Nanobody mutations against a Bacteroidota/Chlorobiota metallopeptidase family protein

The target was a metallopeptidase family protein from the Bacteroidota/Chlorobiota group, possibly a single domain of it: MAQQRGHIELTRDAFEEIAQDAYDALPDDFHDTIDNVYIVVEDYPSEETQKKMRVSREGLLGLYEGVPLTQRGTWYGSTPVLPDRITLYQKNIEAVCRDEDELELRIMEVLFHELGHYFGMDEKQVRAAMKKFM

The starting binder was this nanobody (VHH), numbered sequentially like the target: QVQLQESGGGLVQAGGSLRLSCVASGRTDGLYRNVWFRQAPGKERKFVAAIEDDETEYAESVKGRFTISRDNAKNTVHLQMNSLKPEDTAVYYCHSEEEDELATYWGKGTQVTVSS

This is the structural model for those sequences.
Amino acid sequence: MAQQRGHIELTRDAFEEIAQDAYDALPDDFHDTIDNVYIVVEDYPSEETQKKMRVSREGLLGLYEGVPLTQRGTWYGSTPVLPDRITLYQKNIEAVCRDEDELELRIMEVLFHELGHYFGMDEKQVRAAMKKFM
Amino acid sequence: QVQLQESGGGLVQAGGSLRLSCVASGRTDGLYRNVWFRQAPGKERKFVAAIEDDETEYAESVKGRFTISRDNAKNTVHLQMNSLKPEDTAVYYCHSEEEDELATYWGKGTQVTVSS
């Protein structure tokens, strides 16, 4: 019997290409202000991450790890800050998307949320920014 | 921190109706998007309906027959299923998304069986 799918499933390489496109499509303000942000893709959050965030394996779409801009550098001559990382959880995102267009939009939403918090935006501000841009 | 519990499933004759409920407990004040999915035996899980703010979306196979609604005072999402067909037989899963940490939650599912 042919497998019938209600959601998209991509190779890691194809997913990463769409994720890069989504990141590149973000407003220039995000790009101009942020240094050294990586996009990392994993199938699911690790058990350690699940415990830390108090979520199930399926319960997290993305995770920002780094020092938010509002908490950075208050001392003259401060040490260099390590690169920030945004992890996308591929299988969890795919589980709620039906095609590549929906996937790209969902990844953009995840990135807006994570980067919005980096800029100290609250959820209302993040949603307003997404509606304006997207 | 959020638990979802579905109820209202069961056995019903074709043409009948069921009303599913999904009750959220825990820290529910950040939930903004609620979705019903279903999974028939041996098939992939499929989108059924979603509600975000006042906007609803339905799969083509259920438009006109199913209605999703939300009661924020009771932290409950409903799926009213009318004119049920054997093809609607599946486990129905409640899914919720948080606004601010991109955490999502899944219920354990409730069985709906539509006999011909």

All structures and effects on binding described here were computed by a prediction model, and none was measured.

The first round, L102P in the binder's CDR3, was predicted to weaken binding relative to the starting design, which served as the reference. Leu102 had made a backbone hydrogen bond with target Leu61 and packed against target Val110, His113 and Glu114. The variant could not be placed on the target with confidence. Proline lacks an amide hydrogen and restricts the backbone, so it may have disturbed the pairing with Leu61 as well as the packing.

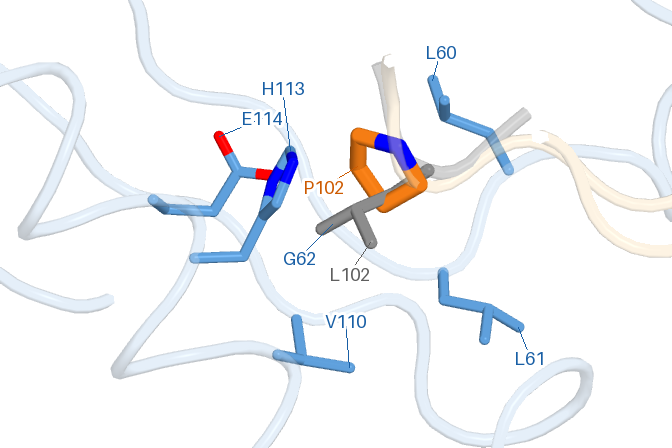
L102P with target Leu60, Leu61, Gly62, Val110, His113 and Glu114, showing the old side chain in gray, the new one in orange and target residues in blue. These views use one predicted model apiece and draw its polar contacts as dashes; the text counts only contacts that most of the models share.

Round 2 combined R33D/E101N and was also predicted to weaken binding. In the reference, Arg33 of CDR1 sat close to the like charge of target Arg106, while Glu101 of CDR3 only grazed target Met53, Leu60 and Gly62. Neither looked like a valuable contact, and with no reliable model of the new complex, the loss could not be assigned to either mutation.

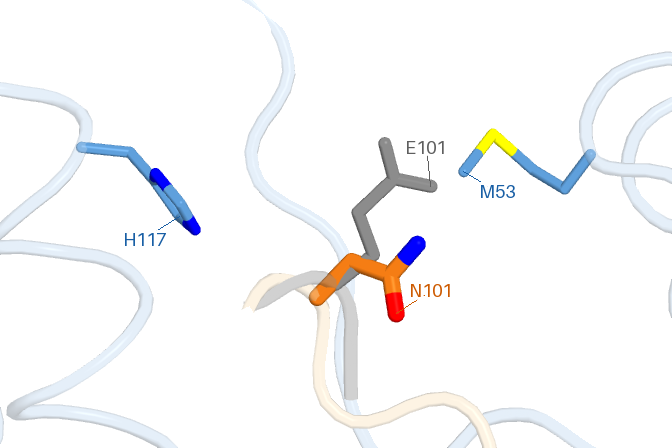
E101N with target Met53 and His117.

Weaker binding was predicted for E97Y/T104Q, two CDR3 mutations, in round 3. Glu97 had formed a salt bridge with target Arg106. Thr104 had gripped a target loop, hydrogen bonding to the backbone of Glu58, pairing backbone to backbone with Gly59 and packing on Leu61. The variant's placement was uncertain. Tyrosine lacks the charge for a salt bridge and glutamine carries its polar group farther out than threonine, so either could have been responsible.

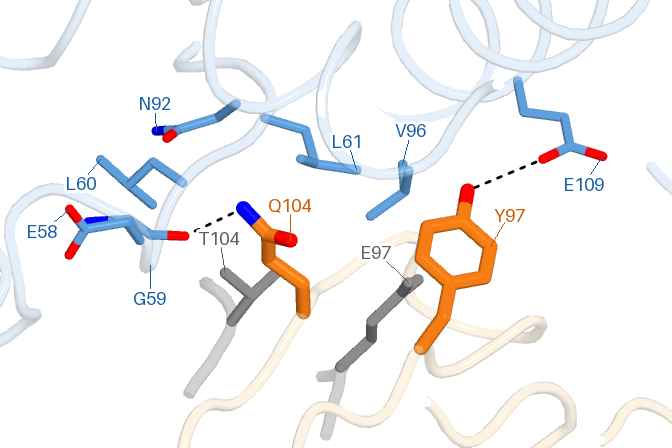
E97Y/T104Q with target Glu58, Gly59, Leu60, Leu61, Asn92, Val96 and Glu109.

In round 4, T104Y alone was predicted to weaken binding, and no dependable binding mode emerged. Threonine holds its hydroxyl near its own main chain, within reach of the backbone of target Glu58 when the two chains lie close together. Tyrosine's hydroxyl sits at the far end of a ring, which probably suited this close approach poorly.

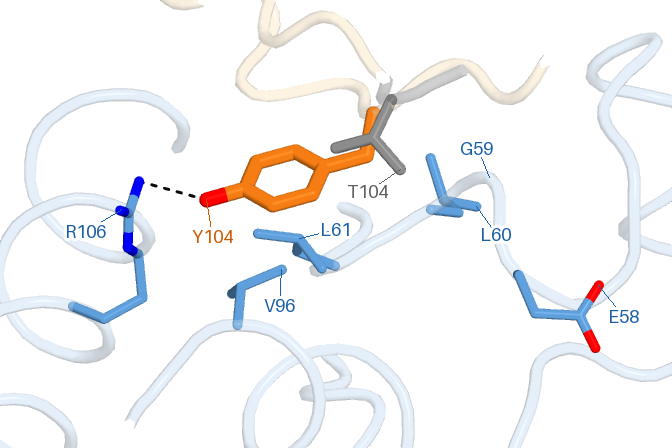
T104Y with target Glu58, Gly59, Leu60, Leu61, Val96 and Arg106.

Round 5 tried L102F, for which the model predicted weaker binding. Phenylalanine kept the hydrophobic character and the backbone amide of leucine, yet the complex was not confidently resolved. The space beside target Val110, His113 and Glu114 may have fitted a branched aliphatic side chain better than a broad, rigid ring.

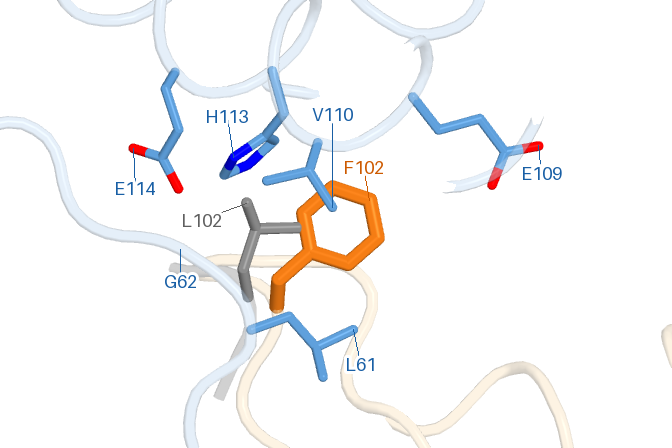
L102F with target Leu61, Gly62, Glu109, Val110, His113 and Glu114.

H95I, at the base of CDR3, was predicted to weaken binding in round 6. His95 had packed against target Val96, and the variant had no trustworthy placement. Isoleucine would seem a natural partner for valine, so this contact did not explain the result. The histidine's flat shape or polarity may have helped support the loop.

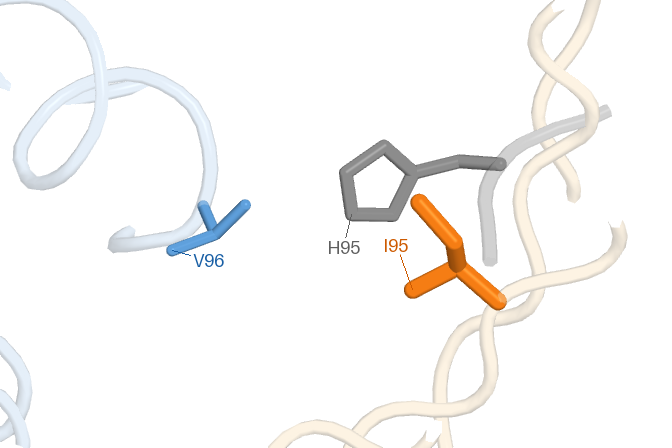
H95I with target Val96.

Round 7 tested R33D by itself, and it was predicted to weaken binding. Replacing the binder's arginine with an acid might have turned repulsion from target Arg106 into attraction, but the model could no longer settle on a complex. One possibility is that Arg33 helped organize the binder's own acidic CDR3. This mutation could have accounted for the loss in round 2, leaving the effect of E101N unknown.

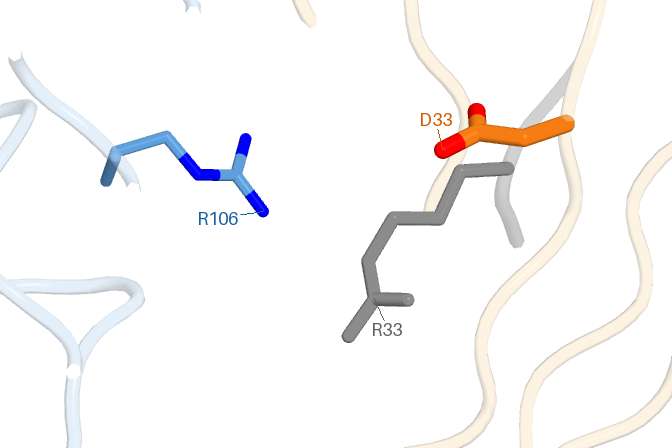
R33D with target Arg106.

In round 8, E57D/E101K was predicted to strengthen binding, and this variant became the reference. In CDR2, the shorter Asp57 kept the salt bridge that Glu57 had made with target Arg98. Position 101 shifted from light contact with target Met53, Leu60 and Gly62 to equally light contact with Leu61, Glu109 and Val110. A positive charge near Glu109 was plausibly favorable, although no salt bridge appeared and the two mutations were not tested separately.

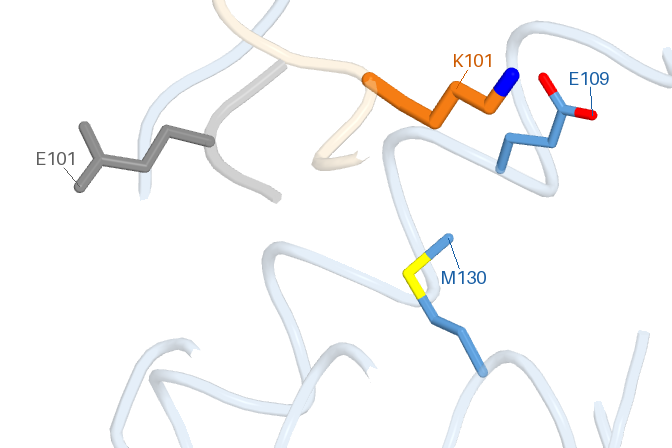
E101K with target Glu109 and Met130, with the old binder laid onto the new pose.

K101D/T104H followed in round 9 and was predicted to weaken binding sharply. It returned a negative charge to the position near target Glu109 and put a ring in place of the threonine that bonded to the backbone of target Glu58. Both were plausible liabilities, but the variant was too poorly placed to show which mattered more.

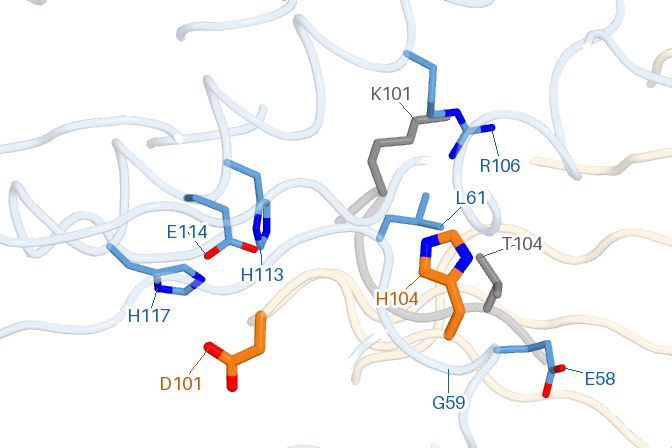
K101D/T104H with target Glu58, Gly59, Leu61, Arg106, His113, Glu114 and His117.

Much weaker binding was also predicted in round 10, for D100Q/T104R, which yielded no credible complex. The binder's Asp100 lay near the like charge of target Glu123, and glutamine would have removed that repulsion. Arginine, however, replaced the compact Thr104 with a long, charged side chain against the target's Glu58 to Leu61 loop. The loss fitted the earlier results at position 104, though a cost from Gln100 could not be excluded.

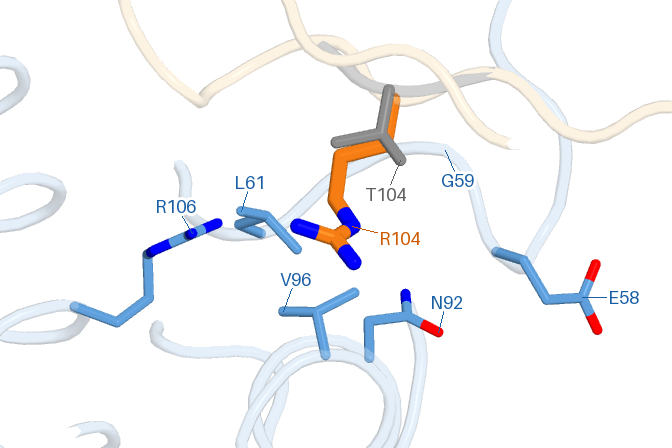
T104R with target Glu58, Gly59, Leu61, Asn92, Val96 and Arg106, with the variant laid onto the earlier design's pose.

Round 11 paired two conservative mutations, E97D/L102M, and was predicted to weaken binding. In the reference, Glu97 bridged to target Arg106, while Leu102 kept its backbone bond to target Leu61 and now packed on Gly62 and Glu114. The variant's contacts could not be read reliably. Aspartate has less reach than glutamate and methionine lacks leucine's branch, so side-chain shape may have mattered at either site.

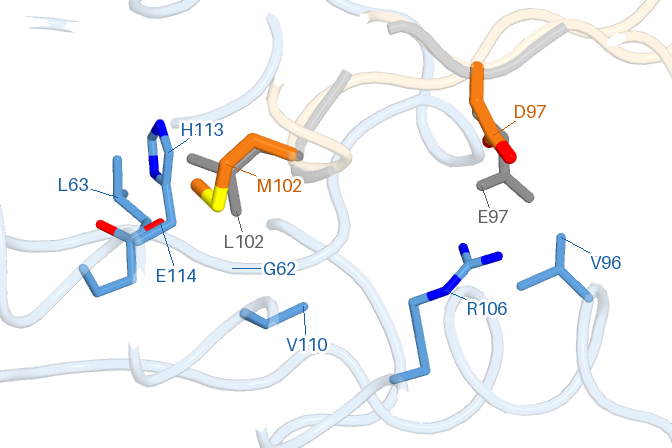
E97D/L102M with target Gly62, Leu63, Val96, Arg106, Val110, His113 and Glu114.

The prediction for R33Y/D100S in round 12 was weaker binding. The pair removed two like-charge approaches, binder Arg33 with target Arg106 and binder Asp100 with target Glu123, yet the model found no convincing arrangement. The old contacts did not explain this, although it was consistent with Arg33 having a supporting role within the binder.

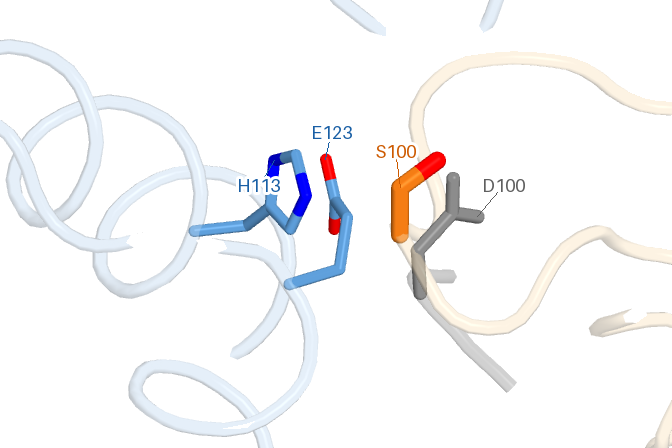
D100S with target His113 and Glu123.

In round 13, the single mutation D100I was predicted to weaken binding, again without a well-defined complex. Removing the negative charge near target Glu123 was therefore not sufficient. A hydrophobic side chain branched next to the backbone may have suited neither these polar surroundings nor the shape of the CDR3 loop.

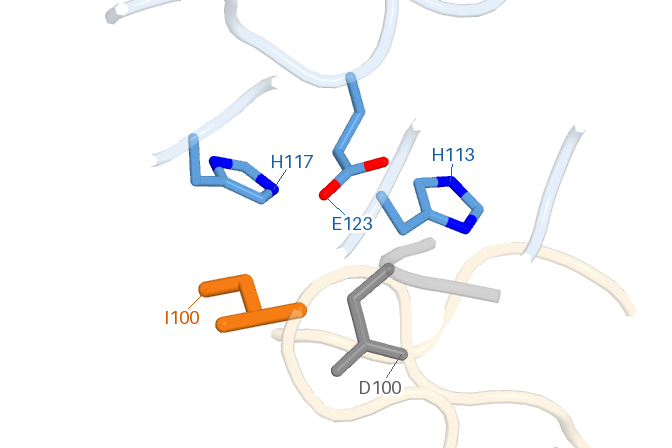
D100I with target His113, His117 and Glu123.

Round 14 introduced A103F, which was predicted to strengthen binding greatly and became the new reference. The binder's Ala103 had merely brushed target Gly59, whereas Phe103 packed against target Met53, Val55 and Leu60. The ring probably covered a hydrophobic patch that alanine was too small to reach, right between the backbone bonds made by binder Leu102 and Thr104.

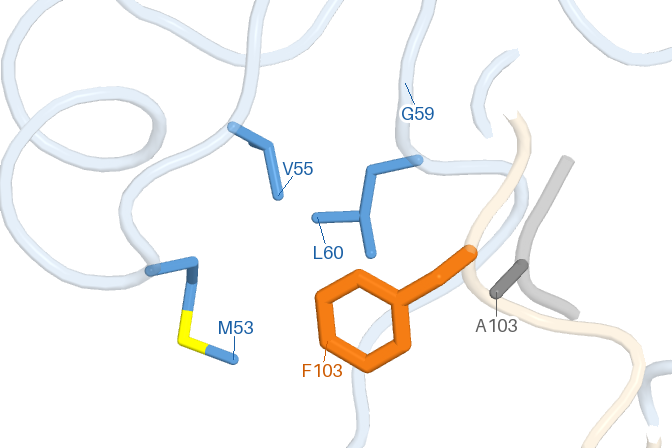
A103F with target Met53, Val55, Gly59 and Leu60.

For E97D/F103V in round 15, the model predicted weaker binding. Asp97 preserved the salt bridge with target Arg106, but Val103 lost the packing on Met53 and Val55 and made only slight contact with Gly59 and Leu60. Binder Leu102 gained packing on target Val110, without making up the difference. The contacts pointed to the lost ring as the likelier cause, though E97D may have contributed.

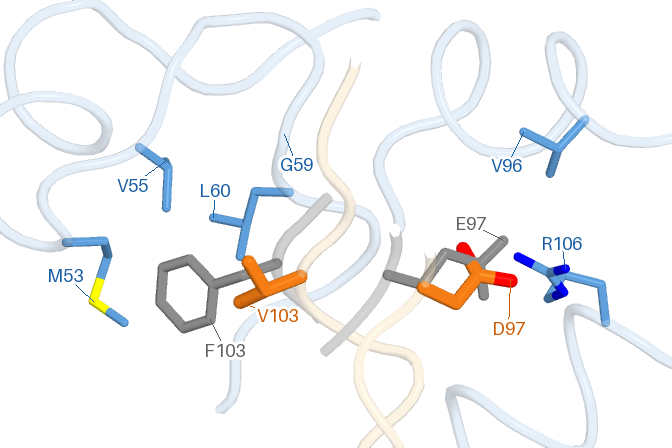
E97D/F103V with target Met53, Val55, Gly59, Leu60, Val96 and Arg106.

L102M on its own, in round 16, was predicted to weaken binding. Met102 kept the backbone hydrogen bond with target Leu61, but its packing moved from Gly62 and Glu114 to Leu60, Gly62 and Leu63. Elsewhere, binder Tyr32 gained packing on target Arg127, and binder Asp53 formed a salt bridge with target Lys131. These additions did not translate into a better prediction. Together with the proline and phenylalanine results, this suggested that the site favored leucine's particular shape.

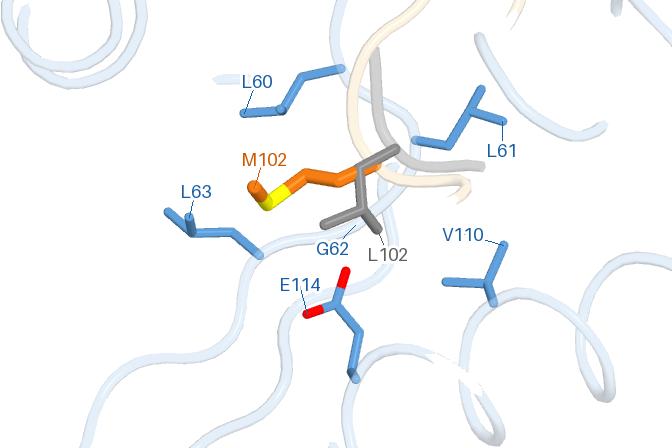
L102M with target Leu60, Leu61, Gly62, Leu63, Val110 and Glu114.

In round 17, D100N was predicted to strengthen binding and was carried forward. In the reference, Asp100 made only marginal contact with target His113 and Glu123, whereas Asn100 formed a hydrogen bond to His113 through its backbone. Asparagine keeps aspartate's size and polarity without the charge, which may have let the loop settle closer to the target. That would also fit the losses with isoleucine and, in paired mutations, glutamine and serine, all of which changed the shape too.

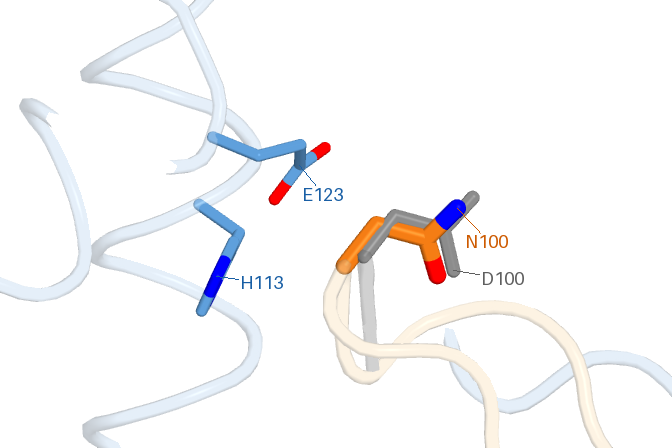
D100N with target His113 and Glu123.

The round 17 variant was the best design overall, carrying E57D/D100N/E101K/A103F. It was predicted to bind far more strongly than the starting nanobody, with moderate confidence in the modelled interface.

Its sequence was: QVQLQESGGGLVQAGGSLRLSCVASGRTDGLYRNVWFRQAPGKERKFVAAIEDDETDYAESVKGRFTISRDNAKNTVHLQMNSLKPEDTAVYYCHSEEENKLFTYWGKGTQVTVSS

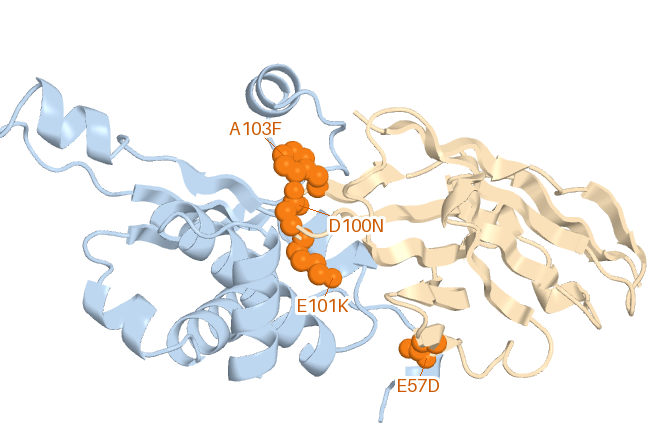
The final complex, with the target in pale blue, the binder in pale orange and the side chains that differ from the start as orange spheres.

Overall, the predictions favored a binder whose CDR3 ran along the target's Glu58 to Gly62 segment, with Leu102 and Thr104 making backbone hydrogen bonds to target Leu61 and Gly59. They favored leucine at 102, against target Gly62, Val110 and Glu114, and the small hydroxyl side chain of threonine at 104. Between these, a large aromatic residue at 103 covered target Met53, Val55 and Leu60 and gave the largest predicted gain from a single mutation. Near target His113 and Glu109, the preferred combination was a neutral asparagine at 100 and a lysine at 101, although the lysine was only introduced alongside E57D.

Around this core, the best design placed acids opposite target arginines: Asp57 with Arg98, Glu97 with Arg106 and Glu99 with Arg127. Binder Tyr32 also contacted Arg127, Phe37 and His95 packed on target Val96, and Phe47 packed on Arg98. Of these supporting positions, 32, 37, 47 and 99 were never varied. The predictions argued against larger side chains at 104, proline, phenylalanine or methionine at 102, small residues at 103, and isoleucine at 95 or 100. They also favored keeping the binder's Arg33, even though it ended up near the like charges of target Arg98 and Arg106.